# Tuning a nanobody against a flavin reductase

The target is a flavin reductase from Micromonospora.

Target sequence, possibly one domain of the protein: MSENRSQQHRDRRPMPDPHEPVSPSWQCRDCGREWPCPSRRQILLDEYRQQSTNLRVYLATCLTSATQDLTANPADLRDRFLGWVPHRVWS

Starting nanobody, numbered sequentially rather than by an antibody scheme: QVQLQESGGGLVQPGGSLRLSCAASGFTFSDYAMSWVRQAPGEGREWVSSIYARGDYIYYADSVKGRFTIARDNVKNTLYLLMDSLKSDDTAVYYCARASHKSRGADPSWGQGTQVTVSS

The two are predicted to dock like this:
Amino acid sequence: MSENRSQQHRDRRPMPDPHEPVSPSWQCRDCGREWPCPSRRQILLDEYRQQSTNLRVYLATCLTSATQDLTANPADLRDRFLGWVPHRVWS
Amino acid sequence: QVQLQESGGGLVQPGGSLRLSCAASGFTFSDYAMSWVRQAPGEGREWVSSIYARGDYIYYADSVKGRFTIARDNVKNTLYLLMDSLKSDDTAVYYCARASHKSRGADPSWGQGTQVTVSS
Repeated sequence: MSENRSQQHRDRRPMPDPHEPVSPSWQCRDCGREWPCPSRRQILLDEYRQQSTNLRVYLATCLTSATQDLTANPADLRDRFLGWVPHRVWS
Repeated sequence: QVQLQESGGGLVQPGGSLRLSCAASGFTFSDYAMSWVRQAPGEGREWVSSIYARGDYIYYADSVKGRFTIARDNVKNTLYLLMDSLKSDDTAVYYCARASHKSRGADPSWGQGTQVTVSS
């Protein structure tokens, strides 16, 4: 059900999700704050609550693209994109 | 259809080295950032490293930084992970992953994985 097939179907463009980033500025489309904004962070945590590694993969992918677009220090970008993600919970 | 095939795993002693490969097909490899993820016995998966589509922007998990090197060959459609100074904690199945960055957080495409065992 929540099994993701959208990578196989991305030729059909879905409606934009709330609080998506605007390229190349990497500001939130909806609230104008630096992406990922607080609202987007909560959406992502809810969506990935059982799959924090998948969230890190997604955000690291965004981070590599953002590094091309932004002039900020790479360590600061790493913290902005990945630093807020909770550590994986295991057993 | 996206296909990812990891290879190059094996048994190695602590301090040893391995090179993992991931052959990609079914998509335009050079358009996608790629990642390595690993899963140790009895644990959840752990993000290891990601590389931008053109290969020029790279990030590592703190646990592997300075020991592992991610690379890609966009002519051969192959992703690599060069692992040096291996420790027992690096024992895991290693997966190649492609994530979409275009919309909401869809699950990545994964390969079937390659086993790396570091034993003393």

All structures and changes in binding described here are computed predictions, and none has been confirmed by measurement.

## CDR1 and CDR2 along the target helix

Does Ser35Arg, in the binder's CDR1, weaken binding? Yes, the prediction is far worse than for the starting design. Serine only grazes the target's Val57 and Thr61, and with arginine the nanobody cannot be placed reliably. A long, charged side chain probably has no room here.

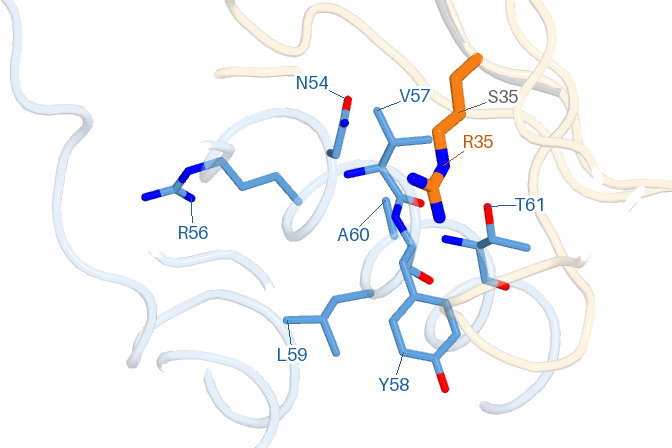
Ser35Arg laid onto the earlier pose, with the old side chain gray, the new one orange and target residues, including Val57 and Thr61, blue. In every panel, a dashed line is a polar contact in that particular model; only those that persist from model to model count as bonds in the text.

Would Arg54Asn, in CDR2, loosen the binder's grip? No, its predicted grip tightens, and this variant becomes the running best. Arginine hydrogen-bonds to the target's Gln68, which asparagine hardly reaches, and a backbone hydrogen bond from the binder's Gly105 to the target's Tyr48 also disappears. These contacts do not explain the gain.

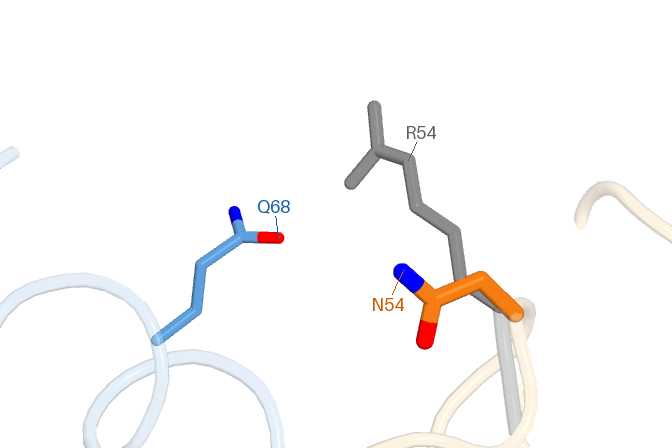
Arg54Asn beside the target's Gln68.

Is Tyr57Arg, also in CDR2, favourable or unfavourable? It is predicted to be strongly unfavourable. The tyrosine lies against the target's Thr64, Thr67 and Gln68, whereas the arginine variant finds no convincing way to bind. A flat, neutral ring may suit this uncharged patch better than a flexible cation.

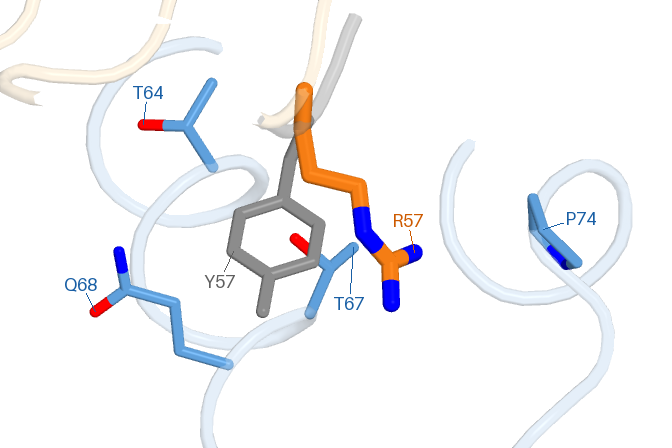
Tyr57Arg with the target's Thr64, Thr67, Gln68 and Pro74.

Does Ser50Gly weaken binding? Yes, predicted binding falls far below the running best. This CDR2 serine makes only light contact with the target's Ala60 and Thr64, yet with glycine no dependable complex emerges. So little contact hardly explains the loss, though glycine may loosen the backbone that supports CDR2.

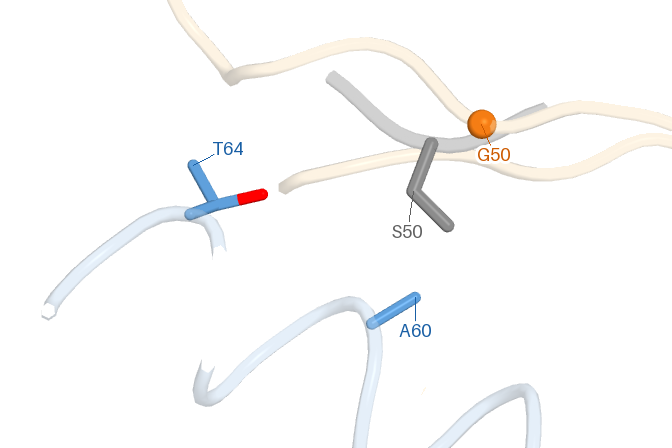
Ser50Gly near the target's Ala60 and Thr64.

## CDR3 and the edge of CDR2

If Asn54Arg, His101Val and Pro108Ile are made together, does the binder lose grip? No, the modelled grip improves, and all three mutations enter the running best. The binder's restored Arg54 regains its hydrogen bond to the target's Gln68. In CDR3, Val101 rests on the target's Thr61, where histidine has no steady contact, and Ile108 covers the target's Asn54 and Val57 as proline does. The binder's Ala106 also settles against the target's Tyr58. Better nonpolar packing by CDR3 is a plausible cause, but no single mutation can take the credit.

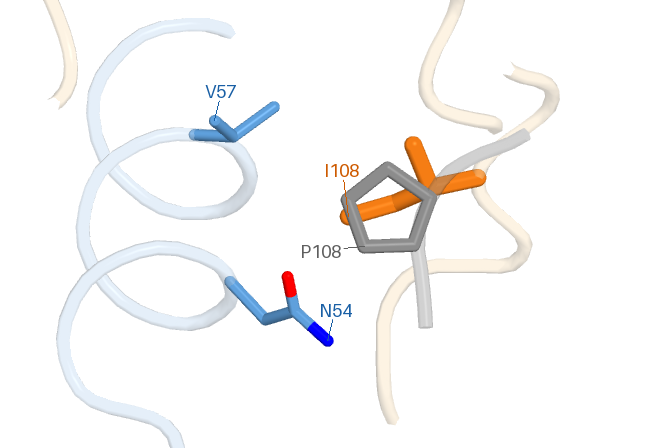
Pro108Ile against the target's Asn54 and Val57.

Is the CDR3 combination Lys102Leu, Ser103Glu and Ala106Leu favourable or unfavourable? Unfavourable, by a large computed margin. The binder's Ser103 hydrogen-bonds to the target's Glu20 and, through its backbone, to Arg40, while glutamate holds no lasting contact. Leu102 trades a faint touch on the target's Tyr58 for packing against its Ser6. Leu106 leans on the target's Tyr48 but loses alanine's backbone bond to that residue and its contact with Tyr58.

A new salt bridge from the binder's Arg104 to the target's Glu47 does not make up the difference. Placing an acid near the target's glutamates may be costly, although this trial cannot isolate that effect.

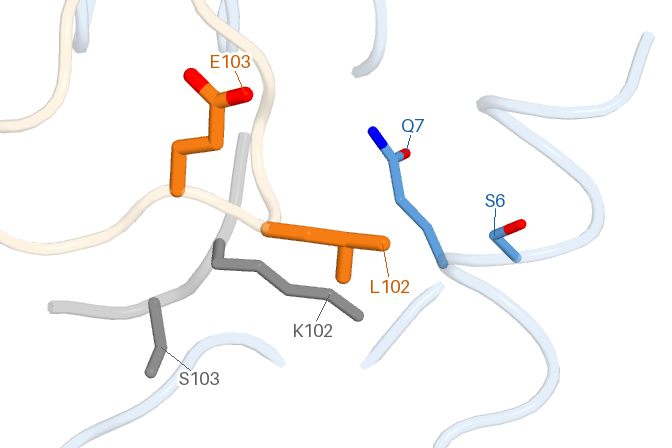
Ser103Glu and Lys102Leu, with the old binder laid onto the new pose, near the target's Ser6 and Gln7.

## The CDR2 tyrosines and CDR1 position 33

Do Tyr57Thr and Tyr59Ala weaken binding? Yes, the pair is predicted to weaken it severely. The binder's Tyr59 nestles among the target's Leu63, Thr64, Pro74 and Arg78 and hydrogen-bonds to its Thr67, while alanine merely brushes the first two. Thr57 keeps tyrosine's contacts with the target's Thr67 and Gln68 and adds Thr64. The missing ring at binder position 59 is therefore the likelier cause, though the two mutations are not separated.

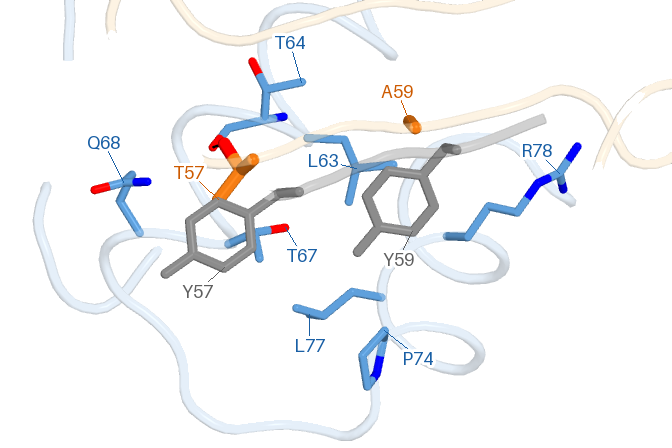
Tyr59Ala and Tyr57Thr among target residues including Leu63, Thr67, Gln68 and Arg78.

Would Ala33Asp, in CDR1, loosen the grip? Yes, the expected grip is much looser. Alanine scarcely meets the target's Thr61 and Thr64, while aspartate hydrogen-bonds to its Thr64 and Ser65. Elsewhere, the binder's Ser103 loses its bond to the target's Arg40. The new hydrogen bonds may not repay the cost of fitting a larger, charged group into a tight space.

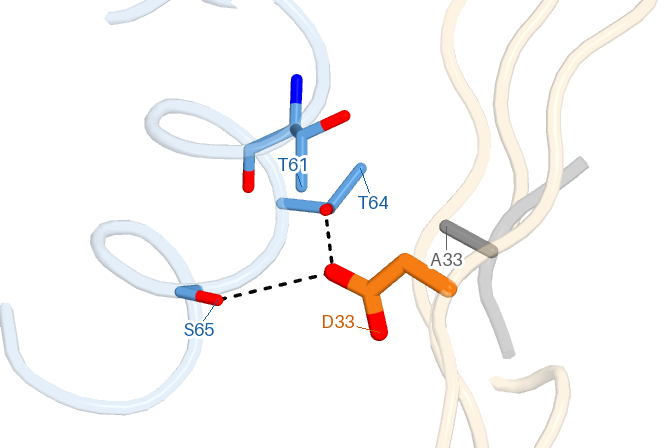
Ala33Asp with the target's Thr61, Thr64 and Ser65.

Is Ala33Leu favourable or unfavourable? The prediction is again strongly unfavourable. Alanine's light contact gives way to a complex that cannot be modelled with confidence. Since both a charged and a greasy replacement do badly, size looks like the shared problem.

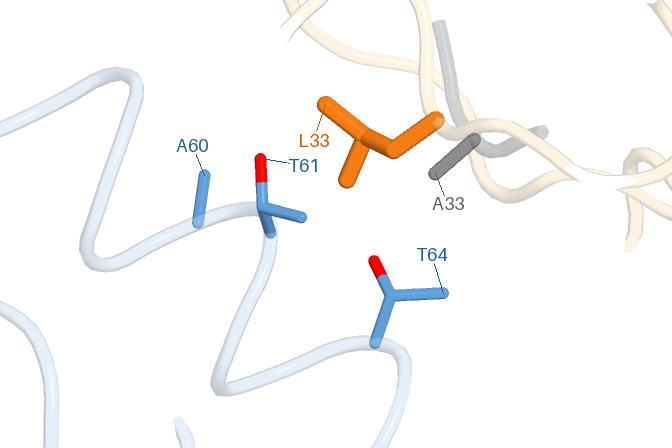
Ala33Leu with the target's Ala60, Thr61 and Thr64.

## Around CDR3 and the target's acidic patch

Do Ser103His and Ala106Gly weaken binding? No, they are predicted to strengthen it, and both join the running best. His103 gives up serine's bonds to the target's Glu20 and Arg40. Instead it hydrogen-bonds to the target's Glu47 and Tyr48 and packs against both, as well as Tyr58. Gly106 loses alanine's contacts and just skims the target's Tyr48. Histidine's polar ring seems well matched to a site of acids and tyrosines, though the glycine may contribute too.

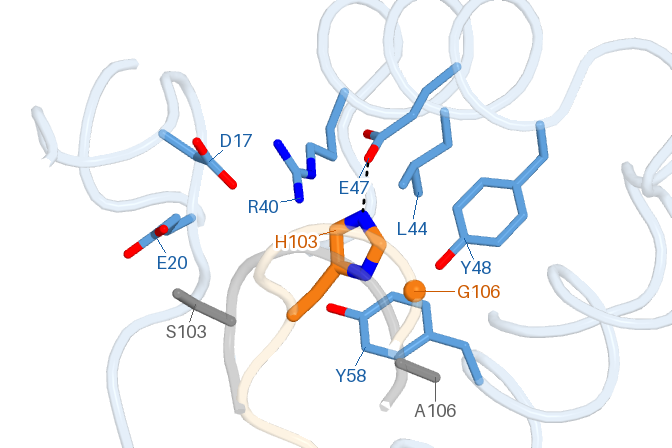
Ser103His and Ala106Gly with target residues including Glu20, Arg40, Glu47, Tyr48 and Tyr58.

Would a variant with Ala33Thr, Ser100Tyr and Arg104Met lose grip? Yes, its computed grip loosens greatly. The binder's Arg104 forms salt bridges with the target's Asp17 and Glu20, which methionine exchanges for packing against the target's Asp17, Arg40, Ile43, Leu44 and Glu47. Thr33 presses closer than alanine and hydrogen-bonds to the target's Thr64, while Tyr100, like serine, makes little contact.

The whole binder also shifts, and its His103 loses the bond to the target's Glu47. Lost charge pairing and crowding at binder position 33 are both reasonable suspects.

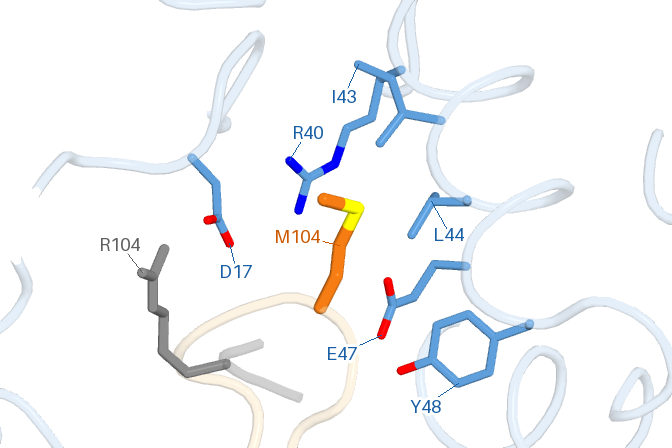
Arg104Met, with the old binder laid onto the new pose, among target residues including Asp17, Arg40, Leu44 and Glu47.

Is Val101Thr favourable or unfavourable? Neither: it looks neutral in the prediction, so the running best keeps valine. Threonine has a similar branched shape and preserves the packing against the target's Thr61 and Cys62. Its added hydrogen bond to the target's Asn4 brings no evident gain, suggesting that shape matters more than polarity here.

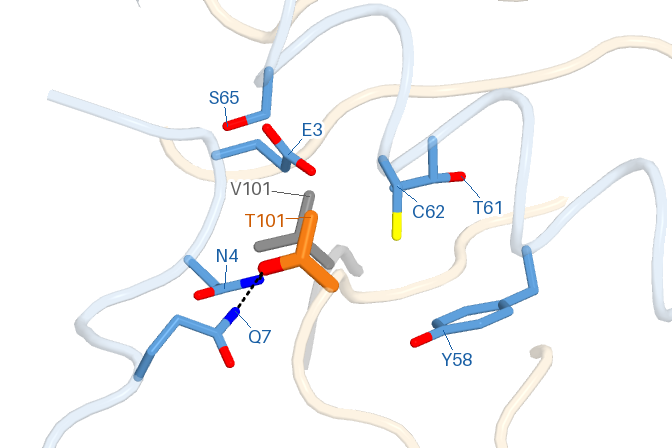
Val101Thr with target residues including Asn4, Thr61 and Cys62.

Do Tyr52Asn, Val101Gly and His103Pro weaken binding? Yes, modelled binding is weaker. In CDR2, Tyr52 spreads over the target's Thr64, Ser65 and Gln68, whereas asparagine packs only against the first and hydrogen-bonds to the last. Gly101 loses most of valine's contact. Pro103 meets the target's Pro21 and makes a backbone bond to its Tyr58, but gives up histidine's bonds to the target's Glu47 and Tyr48. Any of these losses could contribute.

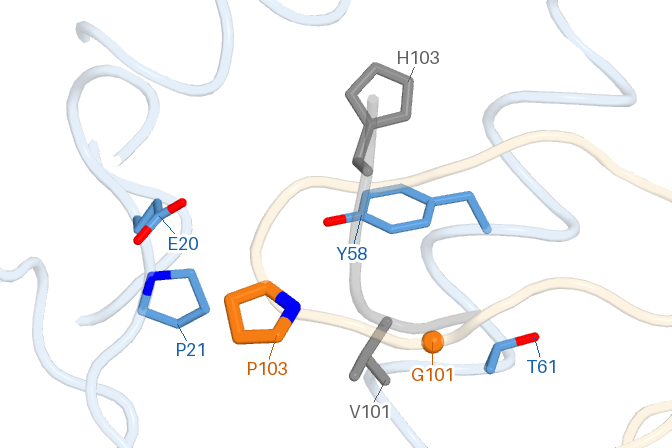
His103Pro and Val101Gly, with the old binder laid onto the new pose, near the target's Glu20, Pro21, Tyr58 and Thr61.

## The CDR2 rings and CDR3 position 105

Would Tyr59Glu cost the binder its grip? Yes, the predicted grip is far weaker. Glutamate forms a salt bridge with the target's Arg78 and still touches its Leu63, but loses tyrosine's packing against the target's Thr64 and Pro74 and the hydrogen bond to Thr67. A charge pair appears to be a poor substitute for a well-fitted ring.

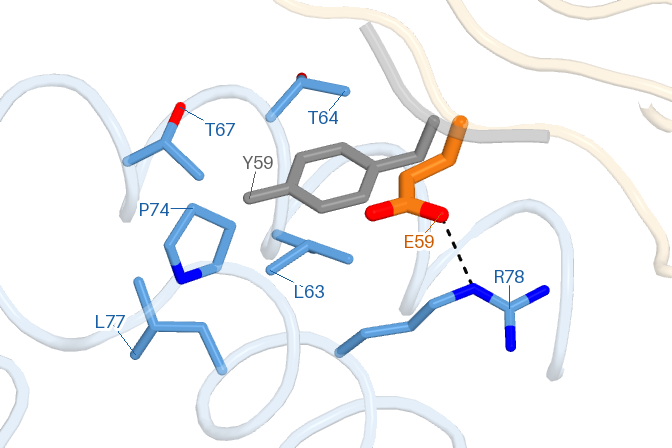
Tyr59Glu with target residues including Leu63, Thr67, Pro74 and Arg78.

Is Gly105Ser favourable or unfavourable? Neither, as computed binding stays about the same, and glycine is retained. Glycine just reaches the target's Glu47, and serine adds only a glancing contact with its Tyr48, consistent with a position at the fringe of the interface.

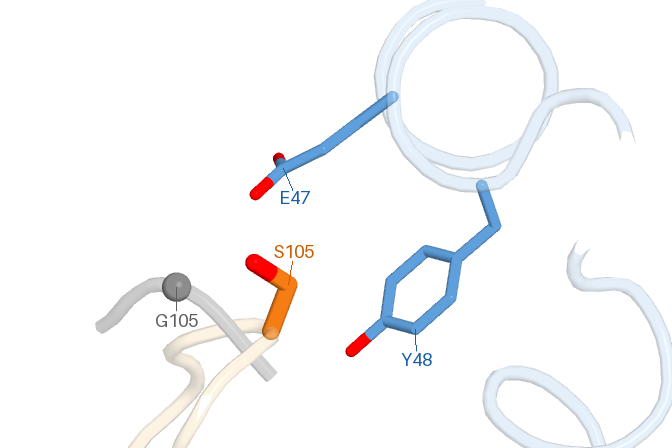
Gly105Ser beside the target's Glu47 and Tyr48.

Do Tyr57Phe and Tyr59Trp weaken binding? Yes, the predicted loss is large. Phe57 keeps tyrosine's contacts with the target's Thr67 and Gln68. Trp59 retains all the old partners, including the hydrogen bond, and adds the target's Leu77. The contacts do not readily explain this result, although the binder's Val37 lifts off the target's Thr53, hinting that the new rings disturb how the framework sits.

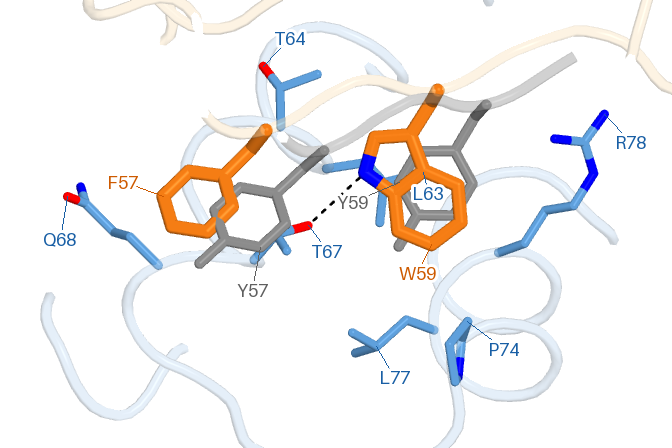
Tyr59Trp and Tyr57Phe with target residues including Thr67, Gln68, Leu77 and Arg78.

## The interface as a whole

The best design overall carries His101Val, Ser103His, Ala106Gly and Pro108Ile, with binder position 54 back to arginine. It is predicted to bind far better than the start, with a confidently modelled interface.

Its sequence is: QVQLQESGGGLVQPGGSLRLSCAASGFTFSDYAMSWVRQAPGEGREWVSSIYARGDYIYYADSVKGRFTIARDNVKNTLYLLMDSLKSDDTAVYYCARASVKHRGGDISWGQGTQVTVSS

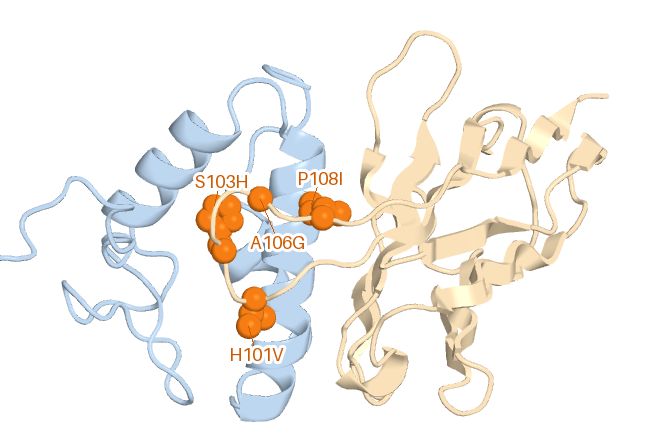
The final complex, with the target pale blue, the binder pale orange and the side chains that differ from the start as orange spheres.

The predictions favour a binder that lays its CDR2 tyrosines, Tyr52, Tyr57 and Tyr59, along the target helix from Leu63 to Gln68. The framework supplies further contacts that no trial mutates: the binder's Val37 and Arg45 meet the target's Thr53, its Trp47 covers the target's Val57 and Ala60, and its Asp62 pairs with the target's Arg78.

In CDR3, they favour a compact branched residue at 101, either valine or threonine, along with isoleucine at 108, histidine at 103 with glycine at 106, and arginine at 104 facing the target's Asp17 and Glu20. Most of these preferences come from combined mutations. Binder position 105 accepts glycine or serine, and position 54 does not appear to need its hydrogen bond.

The predictions argue against enlarging the binder's Ala33, putting arginine at 35, trimming Ser50 to glycine, or replacing Tyr57 and Tyr59, even with a pair of other aromatics. On this target, they favour keeping a close fit over adding a hydrogen bond or salt bridge at its expense.